# Mutating a minibinder against an Arcobacteraceae DUF309 protein

The target was a DUF309 domain-containing protein from Arcobacteraceae.

Target sequence: MDINLQLEEIILLLDQNKFVESHDIFEELWRKYKNNESTRKESFILKAFVNGSVSIELYKMQRFEHCSNVWNTYKKYEYLIDEIDSLNKKNYQKIKEIIYEKREKTIK

Starting binder: QRPLTPAEKARARRELVALARYLRARGIREMSSFRAYRLLEAPRGQETATAAYRYLNEEDESFREIMELVR

Predicted structure:
């Protein structure tokens, strides 16, 4: 399965504020990547996105402690986006921008 | 954040097994870790639902076991 197509689908979902749906796809990709040595480092970026997307949903649900916990996980691995050598890097950077945009709009 | 204790893991697993069997009985054959959180939060509370989410995310073996029950 081409991960770029999945990432582009996720970008559309995030633009539509469908954070649960985007979480589900990130989780599927994360679990595939974490089980292969050649993609394991990149899987931590996907793990960050799993947690980043639901942090916004948890905030809307007023589950602030869980929101903070998952956001801390996002921030823990976010730095890998700039370090990764991957054909997916452009999409990761765009997803990061959208997550911050949506989070700012939600928390504001 | 501290690791889940063995008791917390055992409770999380029991709740997730029950949820998986409930979903399968209703013809639902897939679940994500966050959807499990949402389904458990109302009947079991935030602490139990959070532990279930963490249980599914911390070990692949745990996630795989539960998803096979849903499938």
């Amino acid at each position: 399965m081409d991960i770029n197509l999945q990432l582009e689908e996720i970008i559309l979902l995030l633009d539509q504020n469908k954070f649960v749906e985007s979480h589900d796809i990130f989780e599927e990709l994360w679990r595939k990547y974490k089980n292969n040595e050649s993609t394991r480092k990149e899987s931590f970026i996907l793990k960050a996105f799993v947690n980043g997307s639901v942090s916004i949903e948890l905030y809307k649900m007023q589950r602030f402690e869980h929101c903070s916990n998952v956001w801390n996980t996002y921030k823990k691995y976010e730095y890998l986006i700039d370090e990764i050598d991957s054909l997916n890097k452009k999409n990761y950077q765009k997803i990061k921008e959208i997550i911050y945009e949506k989070r700012e709009k939600t928390i504001k | 954040q501290r690791p889940l204790t063995p008791a917390e893991k055992a409770r999380a697993r029991r709740e997730l097994v029950a949820l998986a069997r409930y979903l399968r009985a209703r013809g639902i054959r897939e679940m994500s870790s966050f959807r499990a959180y949402r389904l458990l939060e109302a009947p079991r509370g935030q602490e139990t639902a959070t532990a279930a989410y963490r249980y599914l995310n911390e070990e692949d073996e745990s996630f795989r076991e539960i998803m096979e029950l849903v499938r």

Every structure here was computed, and every binding outcome was inferred from those models rather than measured.

## Helix 2 and its neighbors

The first variant was F34E+R35Q+E41D. In helix 2 of the binder, F34 lay against target V20, H23, V54, E57 and L58, while R35 and E41 formed salt bridges with target D24 and R63, respectively. In simulations, it bound far less favorably than the starting design, which remained the baseline. No reliable pose emerged. Putting a carboxylate on a largely hydrophobic patch was a plausible cause.

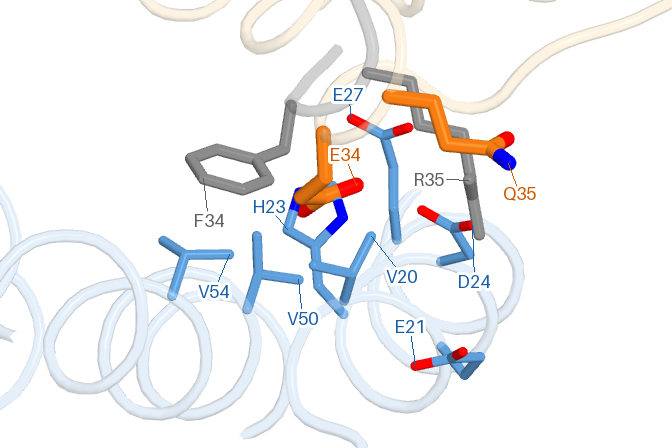
F34E and R35Q overlaid on the earlier pose near target V20, H23, D24 and V54, with old side chains gray, new ones orange and target residues blue. Each close-up shows one of several predicted models, with close polar atoms joined by dashes; the text follows the consensus of the predictions, so the two can differ.

F34Q+E41Y replaced the same phenylalanine and the partner of target R63. The predicted verdict was a severely impaired binder. Its placement was uncertain too, suggesting that even a neutral polar group might not suit the patch, though the tyrosine also removed a charge pair.

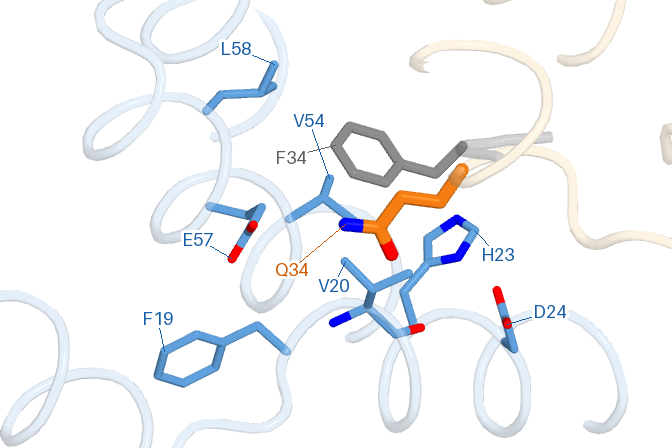
F34Q overlaid on the earlier pose near target V20, V54 and L58.

E41D+T50I+N57Y shortened E41 and changed helix 3, where T50 touched target H66 and N57 hydrogen-bonded to target R31. Predicted binding was far worse than the baseline's. With no dependable model of the complex, the cause stayed unclear.

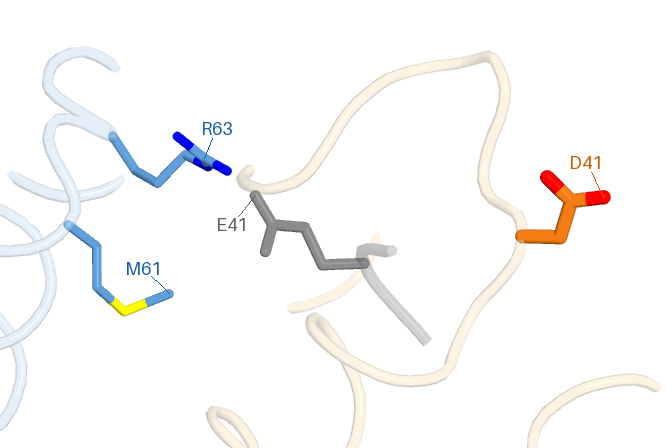
E41D overlaid on the earlier pose near target M61 and R63.

R2P+S32G+S33N changed R2, which had no stable contact, and the serines at the start of helix 2, which hydrogen-bonded to target D24 (S32) and E27 (S33). Predicted binding rose sharply, and this became the baseline. The pose shifted: N33 kept a backbone hydrogen bond to target E27, Y53 reached target V70, and N57 now hydrogen-bonded to target K47 and N51. Glycine's flexibility may have let the binder reseat, but no mutation was tested alone.

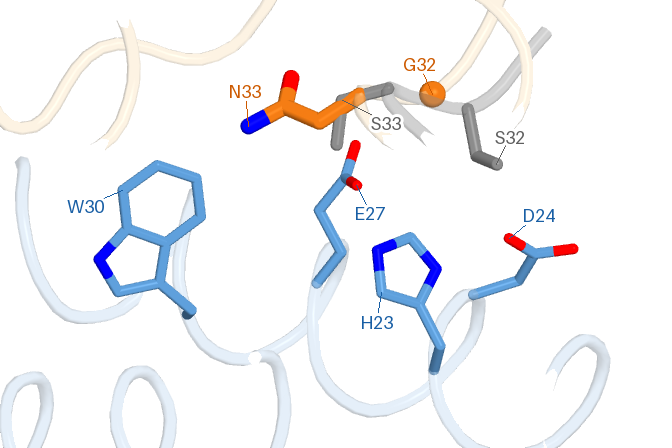
S32G and S33N near target H23, D24 and E27.

## The target's basic face and the rim around R63

R38W+E65L replaced R38, which rested on target M61, and E65 in helix 4, which paired with target K34 and contacted R31 and N35. The modelled complex was much less favorable than the baseline. Tryptophan still met M61, but leucine only grazed R31, so the lost charge pair probably contributed.

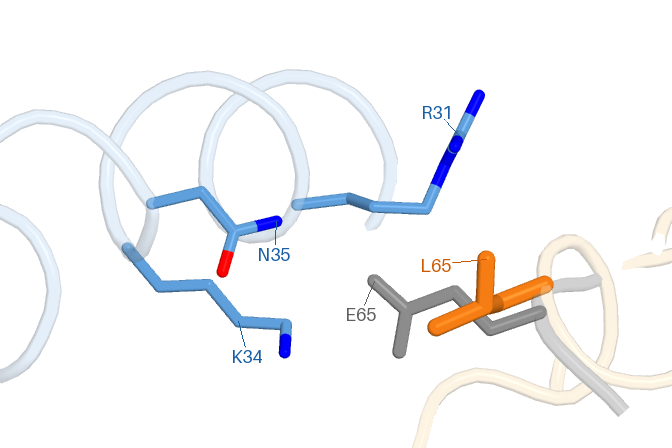
E65L near target R31, K34 and N35.

R35K+Q46D+D60F altered the partners of target D24 (R35) and R63 (Q46), plus D60 in the loop before helix 4. D60 formed salt bridges with target R40 and K47 and hydrogen bonds with W30 and K34. The computed verdict was a badly weakened binder. D46 gained a salt bridge to target R63, but K35 lost contact, and F60 lay against target K34, R40 and F44 without any charge pairing. Nonpolar contact seemed a poor substitute in such a basic site.

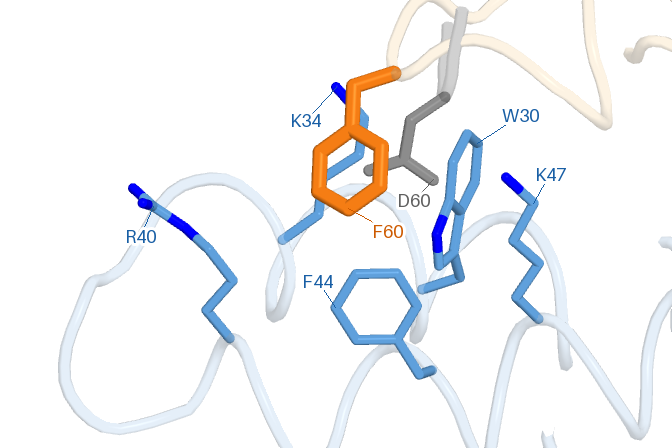
D60F near target W30, K34, R40, F44 and K47.

A20I+F34L+Y53F combined a helix 1 position lacking steady contacts with F34 on its hydrophobic patch and Y53 against target H66 and V70. Binding was expected to be far below the baseline's. The variant had no trustworthy pose. Leucine may have underfilled the patch, though the other mutations clouded that reading.

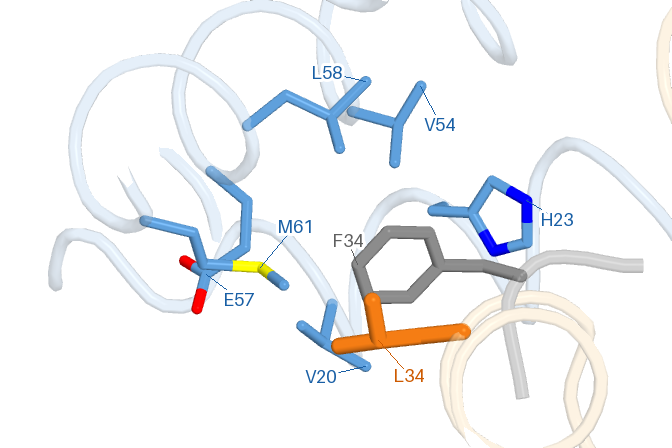
F34L overlaid on the earlier pose near target V20, V54 and L58.

R38I+D60I+R64E changed the residue on target M61, the loop aspartate, and R64, which paired with target E27. The predicted direction was steeply downward. The binder could not be placed reliably, perhaps because D60 lost its charge while position 64 turned acidic beside an acid.

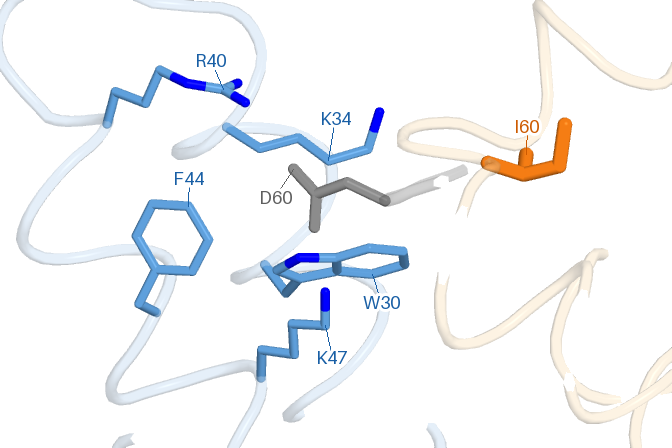
D60I overlaid on the earlier pose near target W30, R40 and K47.

E41R+N57S+D60N altered the partners of target R63 (E41), K47 and N51 (N57), and R40 and K47 (D60). In simulations it bound much less favorably, and no convincing pose formed. Asparagine kept aspartate's shape without its charge, while R41 presumably repelled target R63.

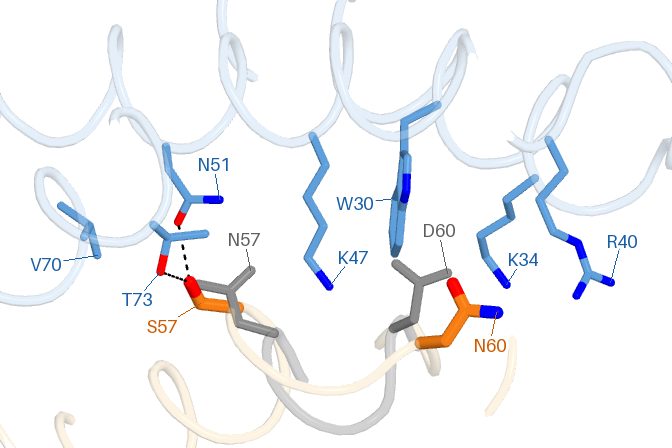
D60N and N57S near target R40, K47 and N51.

R13E+T50D+E61I changed R13, which had no steady contact, T50 on target H66, and E61, which only brushed target W30 and K34. The prediction was an equivalent binder, so the baseline stayed. I61 remained peripheral, and D50 kept the H66 contact but sat near target E65, a like charge. These positions looked tolerant, unless gains and losses cancelled.

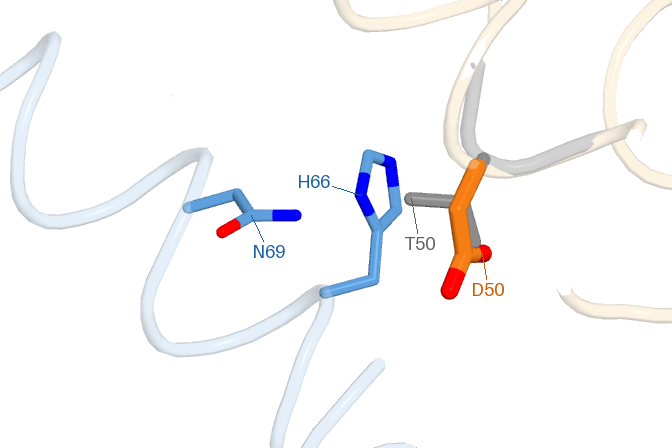
T50D near target H66 and N69.

R38V+E41D+E61D shortened the side chains facing target M61, R63 and, loosely, W30 and K34. Computed binding was far worse than the baseline's. The pose moved and none of the new residues held a stable contact, suggesting that reach mattered even where charge was preserved.

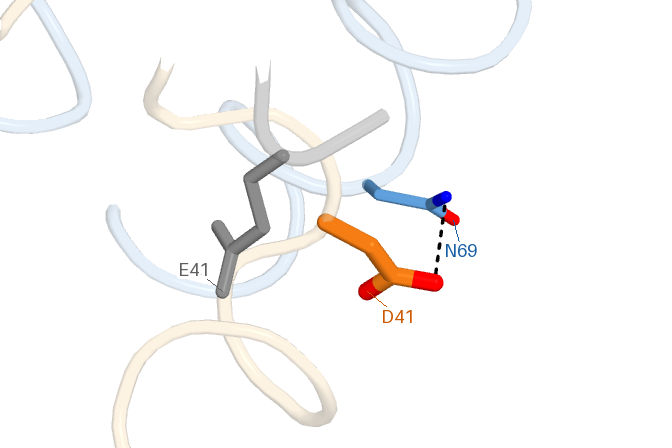
E41D near target N69, with the old binder overlaid on the new pose.

Q1R+D60E changed the N-terminal residue, which grazed target N69, and lengthened the aspartate between target R40 and K47. Predicted binding went down. R1 gained a salt bridge to target E65, and E60 still paired with target K47, but lost R40 and the hydrogen bond to W30. The site apparently selected for geometry as well as charge.

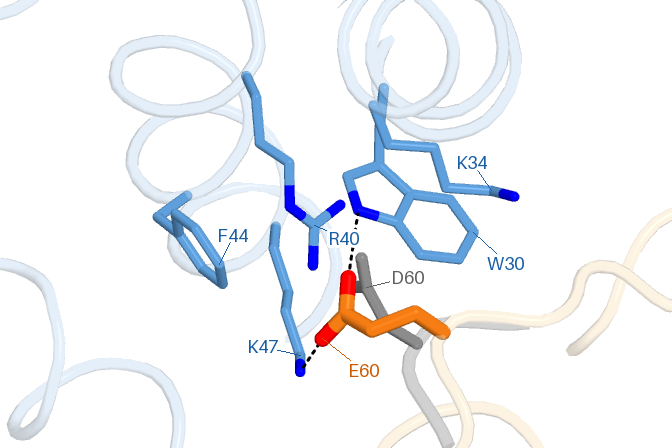
D60E near target W30, R40 and K47.

## The central patch and its edges

Q1E+N33R+Y53R altered the residues near target N69 (Q1), E27 (N33), and H66 and V70 (Y53). The variant bound far less favorably in simulations and had no credible pose. Long, charged arginines may have been hard to accommodate within the interface.

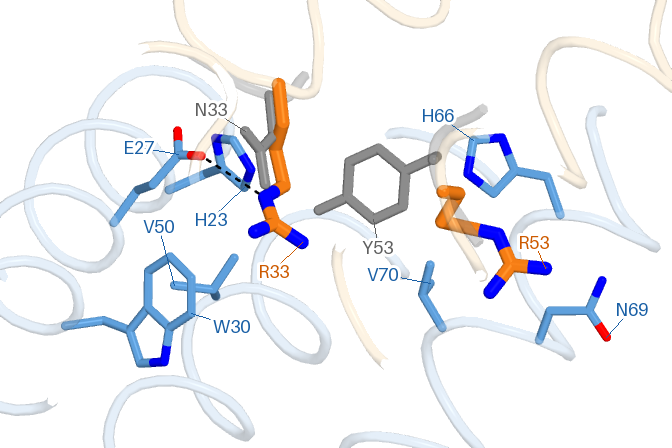
N33R and Y53R near target E27, H66 and V70.

F34N+E41A removed the ring from the patch around target V54 and the acid from beside target R63. The predicted verdict was a greatly impaired binder. Once more the pose was unresolved, consistent with a need for hydrophobic bulk at 34, a charge at 41, or both.

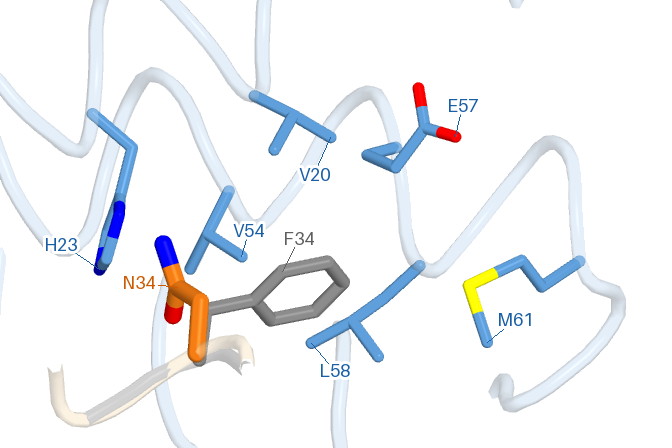
F34N overlaid on the earlier pose near target V20, V54 and L58.

P43R+E61I changed a helix 2 proline with no steady target contact and the glutamate skimming target W30 and K34. Predicted binding was better than the baseline's, and both mutations were carried forward. Neither residue gained a contact, although R64 added a salt bridge to target E28 and Q1 a hydrogen bond to target N69. The effect was probably indirect, and since E61I had also appeared in a neutral variant, credit remained uncertain.

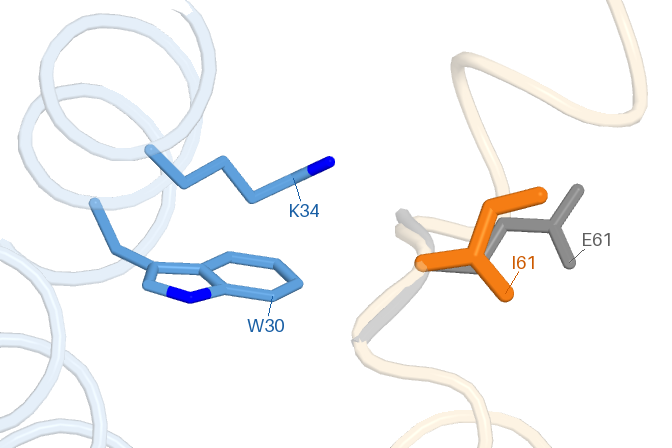
E61I near target W30 and K34.

F34L+Y37H+E65D shrank F34, its helix neighbor Y37, which covered target L58 and H66, and the partner of target K34. Modelled binding dropped steeply. D65 paired with target R31 and K34, but L34 no longer reached target E57 or L58, and H37 also lost L58. Poorer coverage of the hydrophobic patch was the likeliest explanation.

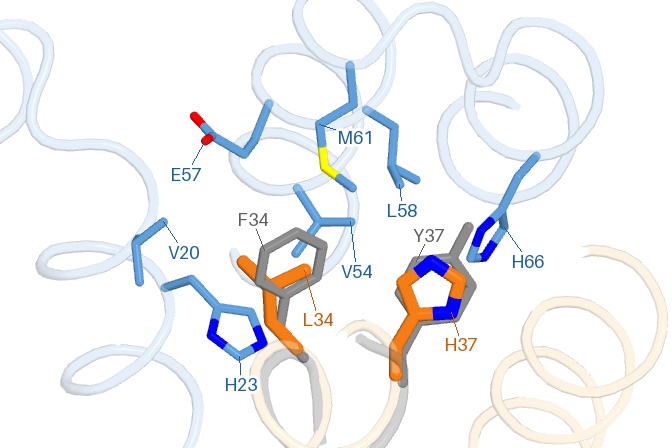
F34L and Y37H near target V54, L58 and H66.

E41D+S62E+E65F changed the partners of target R63 (E41) and K34 (E65), along with loop residue S62 on target W30. The simulated complex was far less favorable than the baseline. D41 kept its salt bridge this time, with less packing. E62 paired with target R31 but approached target E27, and F65 had no lasting contact. Repulsion and the lost K34 pairing may both have hurt.

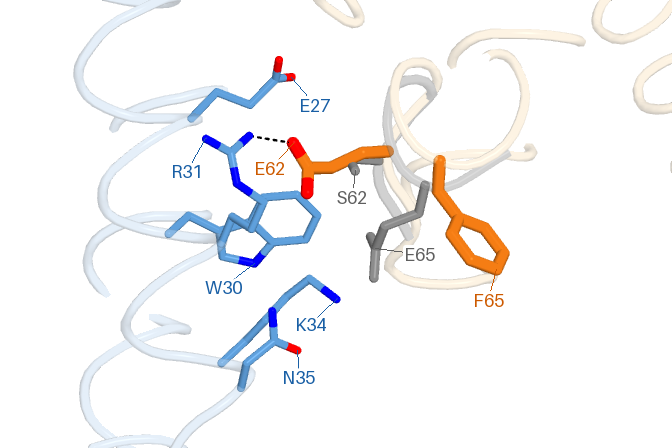
S62E and E65F near target E27, W30, R31 and K34.

N33L+A42E+Y53F replaced N33 against target E27, the noncontacting A42, and Y53 on target H66 and V70. The computed verdict was an improved binder, which became the baseline. L33 kept the backbone hydrogen bond, which needs no particular side chain. E42 made no steady contact and F53 only grazed H66, while N57 reached target T73 and F34 slipped off target H23 and L58. These contacts did not clearly explain the gain, but Y53F, earlier part of a losing variant, was evidently tolerable here.

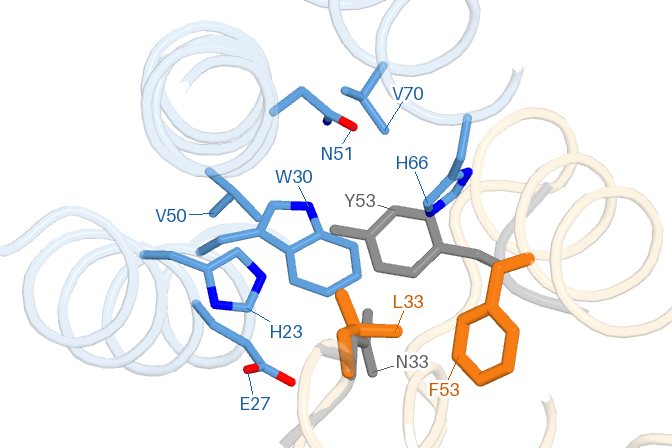
N33L and Y53F near target E27, H66 and V70.

Y37F+R54M+S62N altered the residues on target L58 and H66 (Y37), N69 (R54), and W30 and R31 (S62). Predicted binding was much worse than the baseline's. F37 and N62 kept their predecessors' contacts, while M54 barely reached N69 and E41 lost its packing against target R63. Such modest changes did little to explain so large a drop.

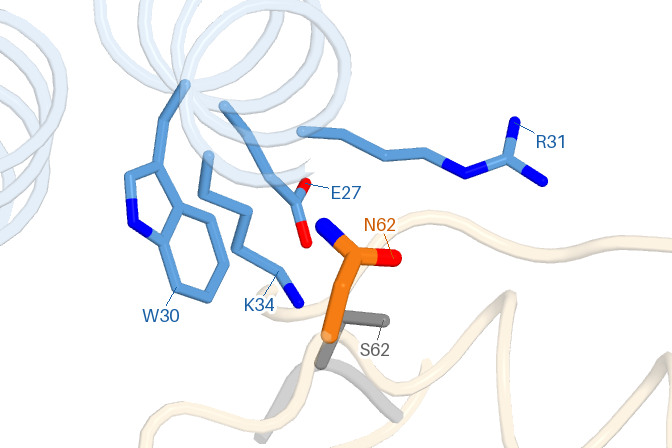
S62N near target E27, W30, R31 and K34.

## What the target wants from a binder

The best design carried R2P+S32G+N33L+A42E+P43R+Y53F+E61I and was predicted to bind far better than the start, with a confidently modelled interface.

Best binder: QPPLTPAEKARARRELVALARYLRARGIREMGLFRAYRLLEERRGQETATAAFRYLNEEDISFREIMELVR

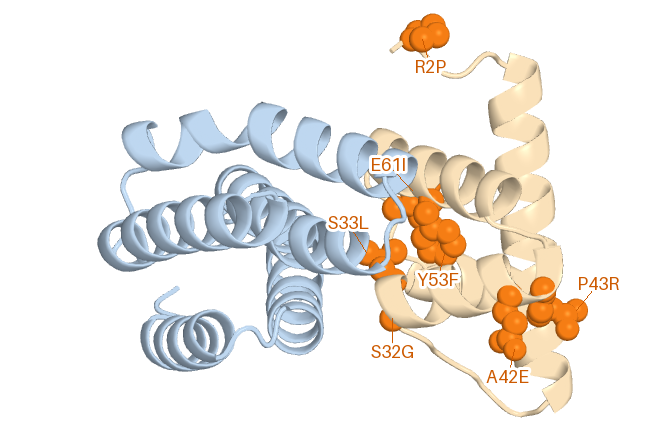
The whole final complex, with the target pale blue, the binder pale orange and side chains that differ from the start as orange spheres.

The predictions favored aromatic bulk at binder positions 34 and 37, covering target V20, V54, L58, M61 and H66. Every variant with a polar residue or leucine at 34 fared far worse, although each carried other mutations too.

Around that patch, the models favored well-placed polar groups: binder D60 between target R40 and K47, E41 against target R63, E65 against target K34, R64 against target E27 and E28, and N57 hydrogen-bonding to target K47, N51 and T73. Binder R38 on target M61 was also best left alone.

The predicted gains came from variants that preserved these residues and changed positions such as 32, 33, 43, 53 and 61. The models argued against stripping the charges, putting an acid near target E27, or assuming that aspartate and glutamate were interchangeable.